User: The target is a DUF4142 domain-containing protein from Pseudomonas: MGISGTRLTSLALGLGMSLTCAAASNTFVDEASSAGMAEIETSKLALQKSSSADVKAFANQMLTDHSAANKELAALAGKLAIKVPDDTALSRNAEKMALKVPDGASFDAAYAKHQVDAHEQTIKLFTEQSRSTAAPSEMAAFASKTLPTLKHHLDMAKKLQAQHQKIN

The starting design is an 82-residue minibinder: DDEKKMEYYLDKFVDALKKKKPAKDLEKVFDDLLKDNEKKVEGKNRRFIERIFDNALENYKKDPDAIDVVLLIIVILLELIF

The two are predicted to dock like this:
């Protein structure tokens, strides 16, 4: 009757493996990863559309820092068995889409304003997470570690906006 | 084909913006976009996509002449979906 004991043992192991194999959703990981992906795509668009040296320098910094932050977040989420949103969205037709977006001074002004607004929202998200006592505590630590960079980005974005703001 | 879908919805948004349509007309285009592409959106962070659109809509409500910022946000939105 070892066959009956083996089936019960397999069911118990299956339930145990189910508890350890499930990748859990995490609201902060979902939001932070998505915000980083949006910033990466926005930075690529800015590098295509702008001919202003300061806008391009800002966009390169955003591309670098947000790519690094998202890579770090994804690695941390992986160690903790937390799902990361699908990032396979590809702007295969970015050139065609870019033709519909304003260029020159109009693009630069719009981009700078958007960067201020986007970083204010991301700082709010990370500030709330840095104060969270919810498990896993590594996400509060990641948020706390990243906040100084985001605040620096916001200061840069505000300066960029002042340099490219349309006059009323 | 994703390219054709992106162009279709971008053209709908551009038309509504250029004609200064009420904010609810932009909301209808967005609702149709999500409904018609439910499977694509299911694999993404739908809540984040909705928040990006709400930001675009907020900019439009505050200043209907701020088409440049709204259009930039819509392009990013479409790139995240498709």
């Amino acid at each position: 009757m070892g066959i009956s004991g083996t089936r019960l043992t397999s069911l118990a192991l299956g339930l145990g493996m189910s508890l350890t194999c499930a990748a859990a959703s995490n609201t902060f990981v979902d939001e932070a990863s998505s915000a980083g992906m949006a910033e990466i795509e926005t930075s690529k668009l800015a590098l295509q559309k702008s001919s202003s040296a300061d806008v391009k320098a800002f966009a390169n910094q955003m591309l670098t820092d947000h790519s690094a932050a998202n890579k770090e977040l994804a690695a941390l989420a992986g160690k903790l068995a937390i799902k990361v949103p699908d990032d396979t969205a590809l702007s295969r037709n970015a050139e065609k889409m870019a033709l519909k977006v304003p260029d020159g001074a109009s693009f630069d002004a719009a981009y700078a304003k958007h960067q201020v607004d986007a970083h204010e929202q991301t700082i709010k998200l990370f500030t709330e997470q840095s104060r969270s006592t919810a498990a896993p505590s590594e996400m509060a630590a990641f948020a706390s570690k990243t906040l100084p960079t985001l605040k620096h980005h916001l200061d840069m974005a505000k300066k960029l906006q002042a340099q490219h703001q349309k006059i009323n | 084909d994703d390219e054709k879908k992106m162009e279709y919805y971008l053209d709908k948004f551009v038309d509504a913006l250029k004609k200064k349509k009420p904010a609810k007309d932009l909301e209808k285009v967005f609702d149709d976009l999500l409904k018609d592409n439910e499977k694509k959106v299911e694999g993404k962070n739908r809540r984040f996509i909705e928040r990006i659109f709400d930001n675009a809509l907020e900019n439009y409500k505050k200043d209907p002449d701020a088409i440049d910022v709204v259009l930039l946000i819509i392009v990013i939105l479409l790139e995240l979906i498709f």

Where do they meet?

Advisor: The binder's first helix lies by target Met97 and Lys100, its third by Glu31 to Ala38, and its fourth across Thr42, Tyr111 and His114. Every structure and binding effect here is computed rather than measured.

User: The first trial makes A16L and K35E, at binder positions with no steady target contact. Would this variant bind less well than the start?

Advisor: No, it is predicted to bind better, and becomes the baseline, the best design so far. Neither new residue steadily touches the target, so contacts don't explain the gain.

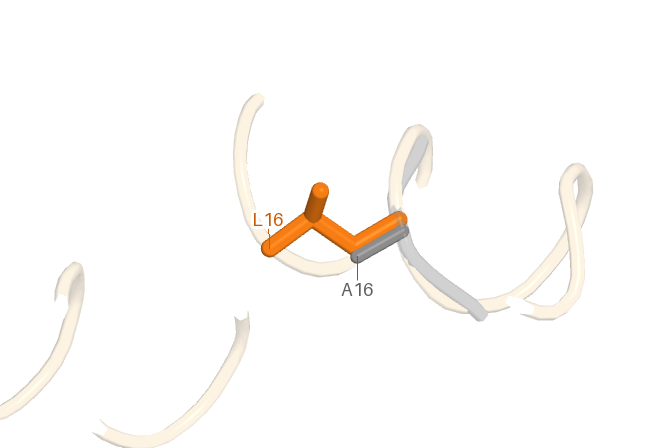
A16L, with no target residue near enough to draw; close-ups show old side chains in gray, new ones in orange and target residues in blue. Dashes in these pictures mark polar contacts in a single prediction; the text goes by what most predictions agree on, which may be fewer bonds.

User: Binder Asp11 forms a salt bridge with target Lys100, and binder Asn59 hydrogen-bonds to Lys113. Should I expect D11M with N59F to leave binding intact, or change it?

Advisor: Expect a large change for the worse. The variant cannot be placed reliably on the target, so its contacts are unknown. Losing both polar pairings may be responsible.

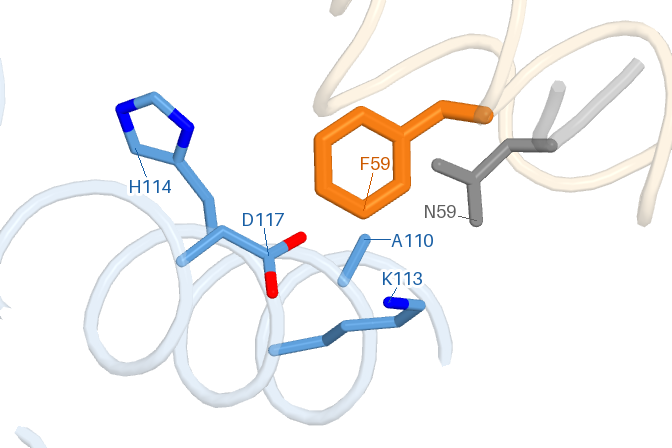
N59F with target Ala110, Lys113, His114 and Asp117.

User: Binder Phe48 rests on target Ser34, Ala35 and Ala38, while binder Arg51 pairs with Glu31. Should I worry that F48Y with R51H might wreck binding?

Advisor: Yes, binding is predicted to worsen sharply. Tyr48 loses target Ala38, and His51 touches target Gln121 instead of Glu31. The added hydroxyl may fit poorly, or the missing salt bridge may matter more.

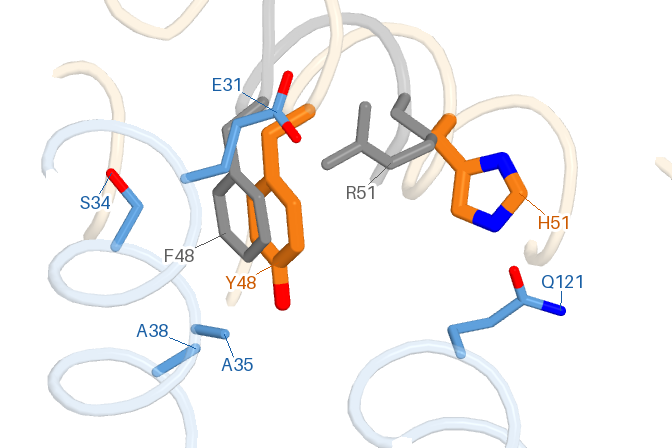
F48Y and R51H with target Glu31, Ser34, Ala35, Ala38 and Gln121.

User: Binder Glu3 touches target Asn93, and binder Asp68 touches Pro102 and pairs with Lys166. Determine whether binding rises after E3R with D68K.

Advisor: No, predicted binding falls steeply. Arg3 sits beside target Lys96, while Lys68 touches target Pro102 and Ser106 without the salt bridge. Positive charges probably suit these lysine-bearing patches poorly, though neither substitution is tested alone.

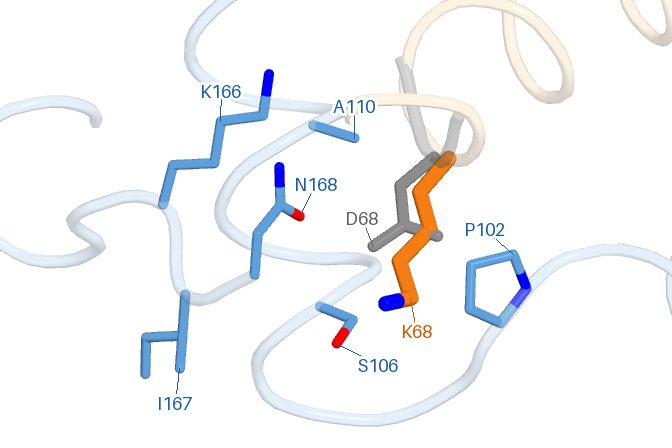
D68K with target Pro102, Ser106 and Lys166.

User: Binder Leu10 lies against target Met97 and Lys100, beside the Asp11 salt bridge. Does the L10R, D11A variant bind more tightly or more loosely than the baseline?

Advisor: More loosely, by prediction. Arg10 touches only target Lys100, and Ala11 makes no steady contact. Removing an acid while adding a positive charge near that lysine is a plausible cause.

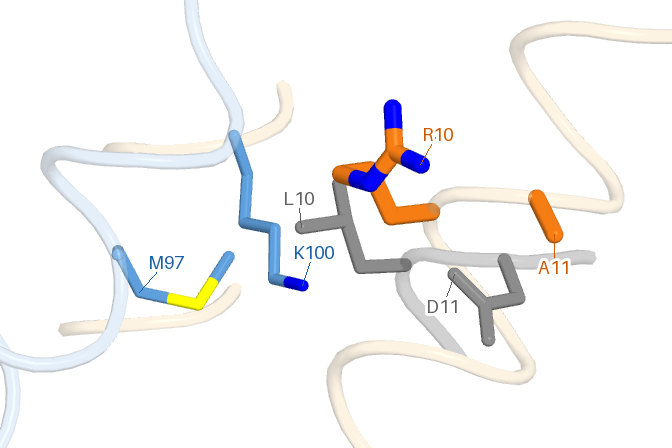
L10R and D11A with target Met97 and Lys100.

User: Say we make L10A alone, shortening that same leucine. Gain, loss, or no real change?

Advisor: A predicted gain, so L10A joins the baseline. Alanine still touches target Met97 and Lys100, and binder Glu7 gains a salt bridge with Lys96, although binder Asn55 and Asn59 lose hydrogen bonds. A smaller side chain may let the first helix settle more comfortably.

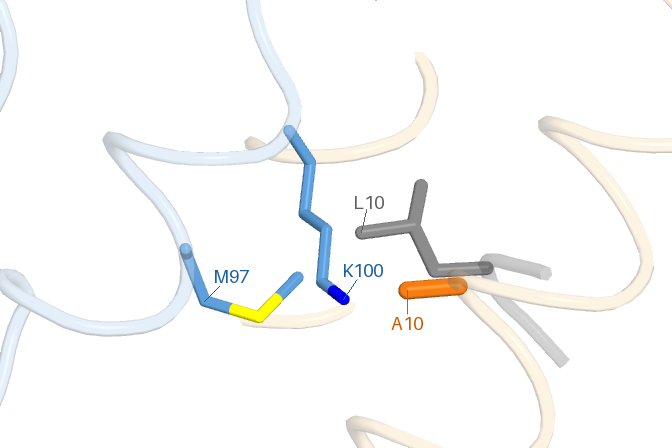
L10A with target Met97 and Lys100.

User: Binder Glu3 now grazes target Asn93 and Lys96, and binder Phe48 still covers Ser34, Ala35 and Ala38. Would E3D with F48I bind less well than the baseline?

Advisor: Yes, far less well in the prediction. Asp3 hydrogen-bonds to target Asn93, but Ile48 keeps only Ser34, and binder Asn45 loses its hydrogen bonds to target Asp30, Glu31 and Ser34. The flat ring may help seat the neighbouring loop.

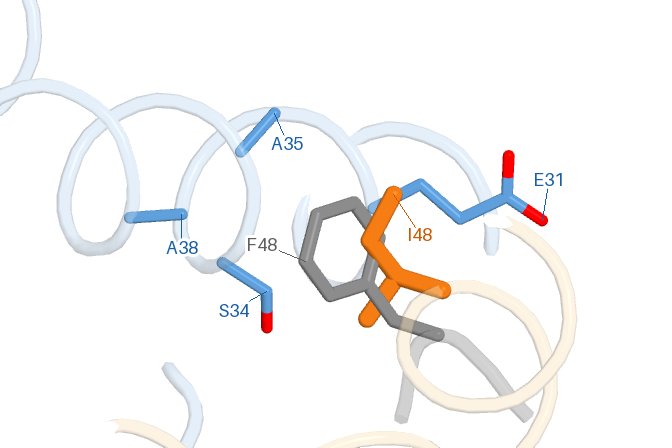
F48I with target Glu31, Ser34, Ala35 and Ala38.

User: Binder Lys44, in that loop, touches target Asp86. Should I expect K44L with F48T, which replaces the same ring, to preserve binding or change it?

Advisor: Expect it to change, much for the worse. Leu44 only brushes target Met37, Pro85 and Asp86, and Thr48 keeps just Ser34. Binder Asn45 loses the same hydrogen bonds, which points toward the missing ring without isolating it.

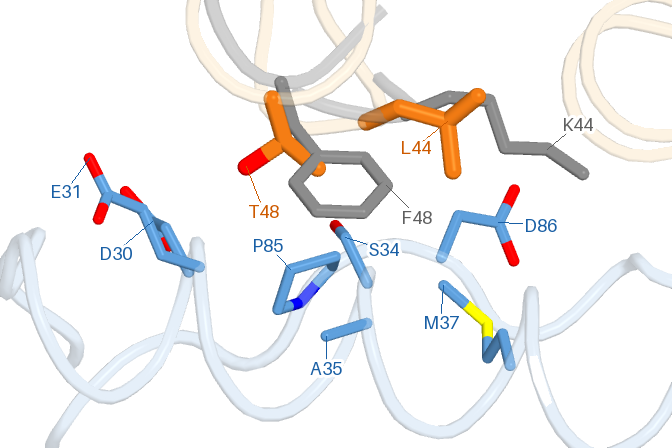
F48T and K44L with target Ser34, Ala35, Met37, Pro85 and Asp86.

User: Binder Leu72, on the fourth helix, sits against target Ala110, Tyr111 and His114. I'm worried L72F might wreck binding. Should I be?

Advisor: Yes, predicted binding is far worse. Phe72 reaches target Thr42, Leu45 and Phe107 as well as Tyr111 and His114, while binder Ile76 loses His114. Despite its wider reach, the ring may be too bulky for the helix to sit well.

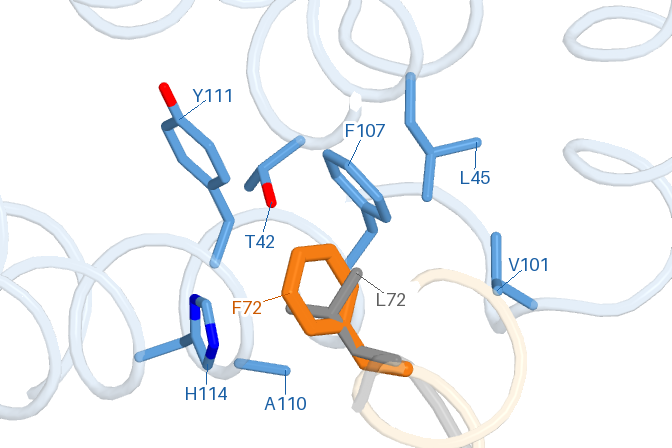
L72F with target Thr42, Leu45, Phe107, Tyr111 and His114.

User: Binder Ile73 skims target His114, and binder Glu79 lies against target Glu41 and Met97. Determine whether binding rises after I73V with E79A.

Advisor: Yes, predicted binding rises, and both substitutions enter the baseline. Val73 rests on target His114. Ala79 touches target Asn93 and Ala94, and its backbone hydrogen-bonds to Asn93. Relief of repulsion from Glu41 is a likely contributor, but the valine may help too.

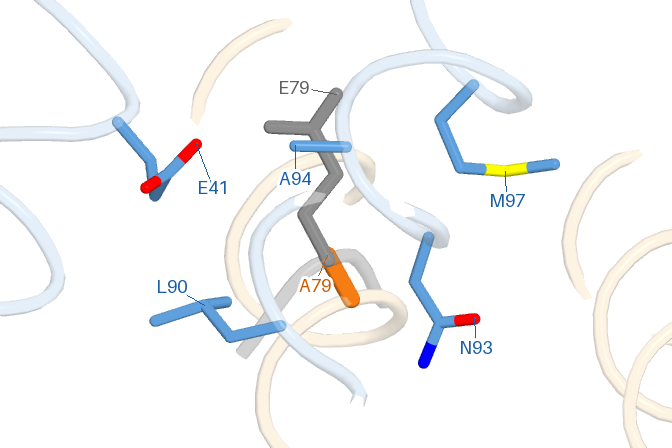
E79A with target Glu41, Asn93, Ala94 and Met97.

User: Binder Leu71 grazes target Lys100 and Pro102, while binder Leu72 now contacts Thr42, Tyr111 and His114. Does L71I with L72T bind more tightly or more loosely?

Advisor: More loosely, as modelled. Ile71 remains peripheral, and Thr72 only brushes target Val101 and Phe107. Threonine is probably too small and polar to replace leucine's packing, though L71I may share the blame.

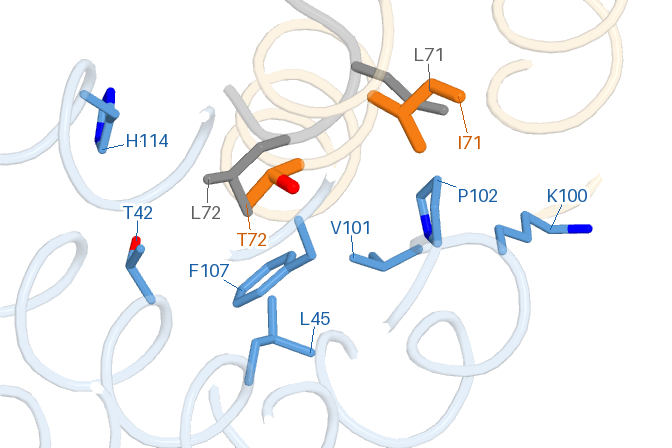
L72T and L71I with target Thr42, Lys100, Val101, Pro102, Phe107 and His114.

User: Binder Asn55, on the third helix, hydrogen-bonds to target Gln121 in this baseline. Say we introduce N55E. Gain, loss, or no real change?

Advisor: No real change is predicted, so the baseline keeps asparagine. Glu55 hydrogen-bonds to target His114 but sits near the negative Asp117, and these effects may cancel.

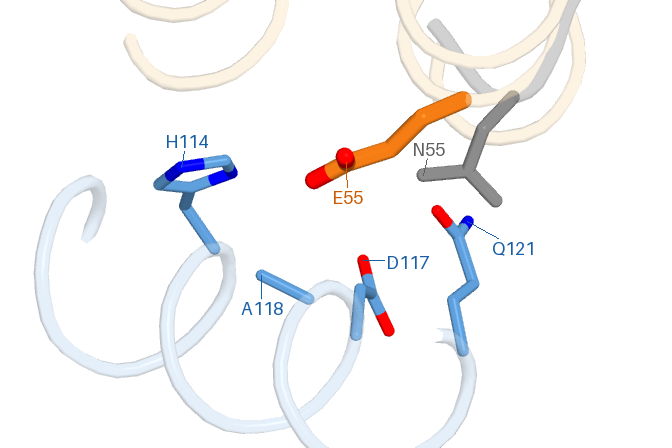
N55E with target His114, Asp117 and Gln121.

User: Near the fourth helix's end, binder Leu78 lightly touches target Met97, and binder Leu80 rests on Leu90. Would L78K with L80N bind less well than the baseline?

Advisor: Yes, it is expected to bind far less well. No reliable bound arrangement emerges, so new contacts are unknown. Polar side chains presumably match those greasy target residues poorly.

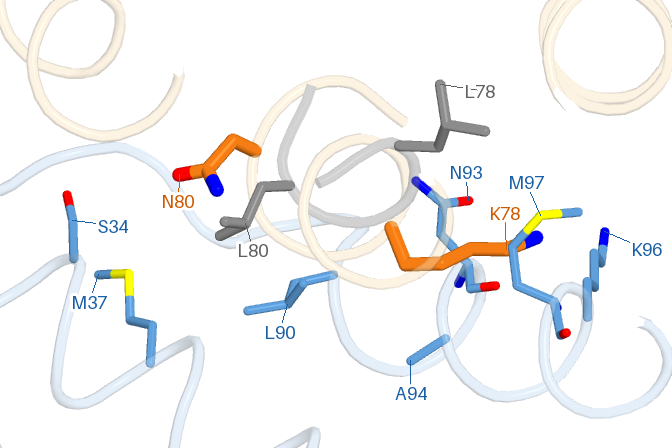
L78K and L80N, laid onto the earlier design's pose, with target Met37, Leu90, Asn93 and Met97.

User: Binder Lys44 now forms a salt bridge with target Asp86 and hydrogen-bonds to its backbone. Should I expect K44H to leave binding intact, or change it?

Advisor: Expect it to stay about intact; the baseline keeps lysine. His44 touches target Asp30 instead, and binder Asn55 gains a hydrogen bond to Asp117. The Asp86 pairing therefore seems replaceable.

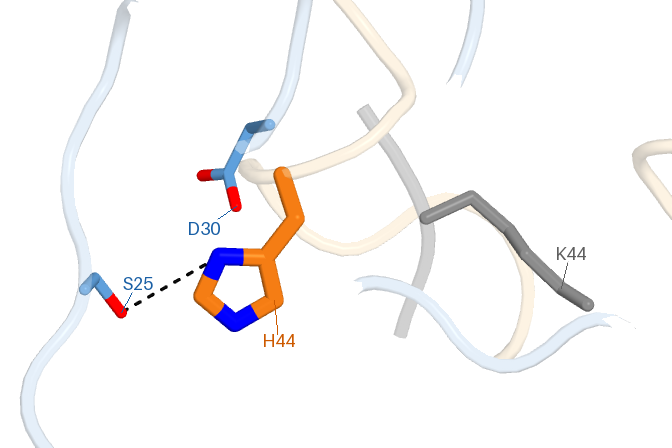
K44H, with the old binder laid onto the new pose, beside target Ser25 and Asp30.

User: Binder Leu78 grazes target Met97, and the binder's terminal Phe82 grazes Ala89 and Asn93. Should I worry about L78M with F82M?

Advisor: Yes, binding is predicted to worsen greatly. Met78 rests on target Met97 and Met82 skims Asn93, while binder Ala10 loses Met97, Leu72 loses Thr42 and Lys44 loses its salt bridge. These shifts don't clearly explain so large a drop.

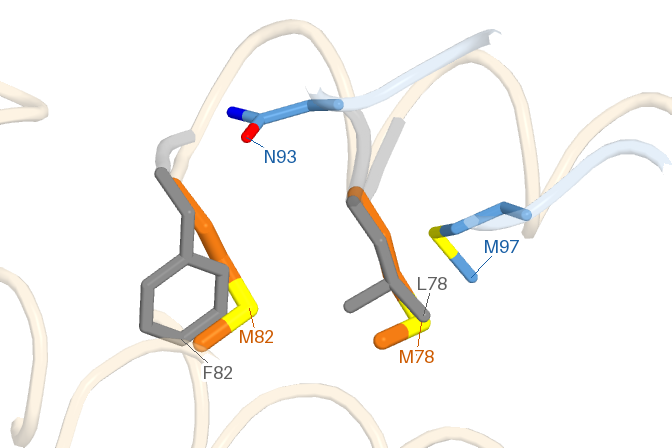
F82M and L78M with target Asn93 and Met97.

User: Which design is best overall, and what does this target want?

Advisor: The best carries L10A, A16L, K35E, I73V and E79A, and is predicted to bind far better than the start, with a confidently modelled interface: DDEKKMEYYADKFVDLLKKKKPAKDLEKVFDDLLEDNEKKVEGKNRRFIERIFDNALENYKKDPDAIDVVLLVIVILLALIF

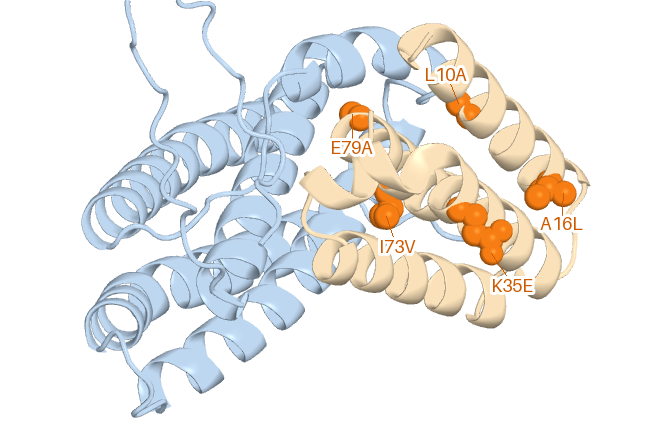
The final complex, with the target pale blue, the binder pale orange and side chains that differ from the start as orange spheres.

The predictions favor a nonpolar face on the binder's fourth helix, with medium-sized Leu72 against target Thr42, Tyr111 and His114, supported by binder Val73, Val75, Ile76 and Leu80. They favor small side chains at binder position 10, against target Met97 and Lys100, and probably at 79, where an acid sits close to target Glu41.

On the evidence of paired substitutions, they also favor keeping the binder's Phe48 ring over target Ser34, Ala35 and Ala38, its positive Arg51 by target Glu31, and its acids Asp11 and Asp68. Binder positions 44 and 55 tolerate some change. Avoid a bulky ring or a small polar residue at 72, new positive charges beside the target's lysines, and polar replacements for the leucine pair at 78 and 80.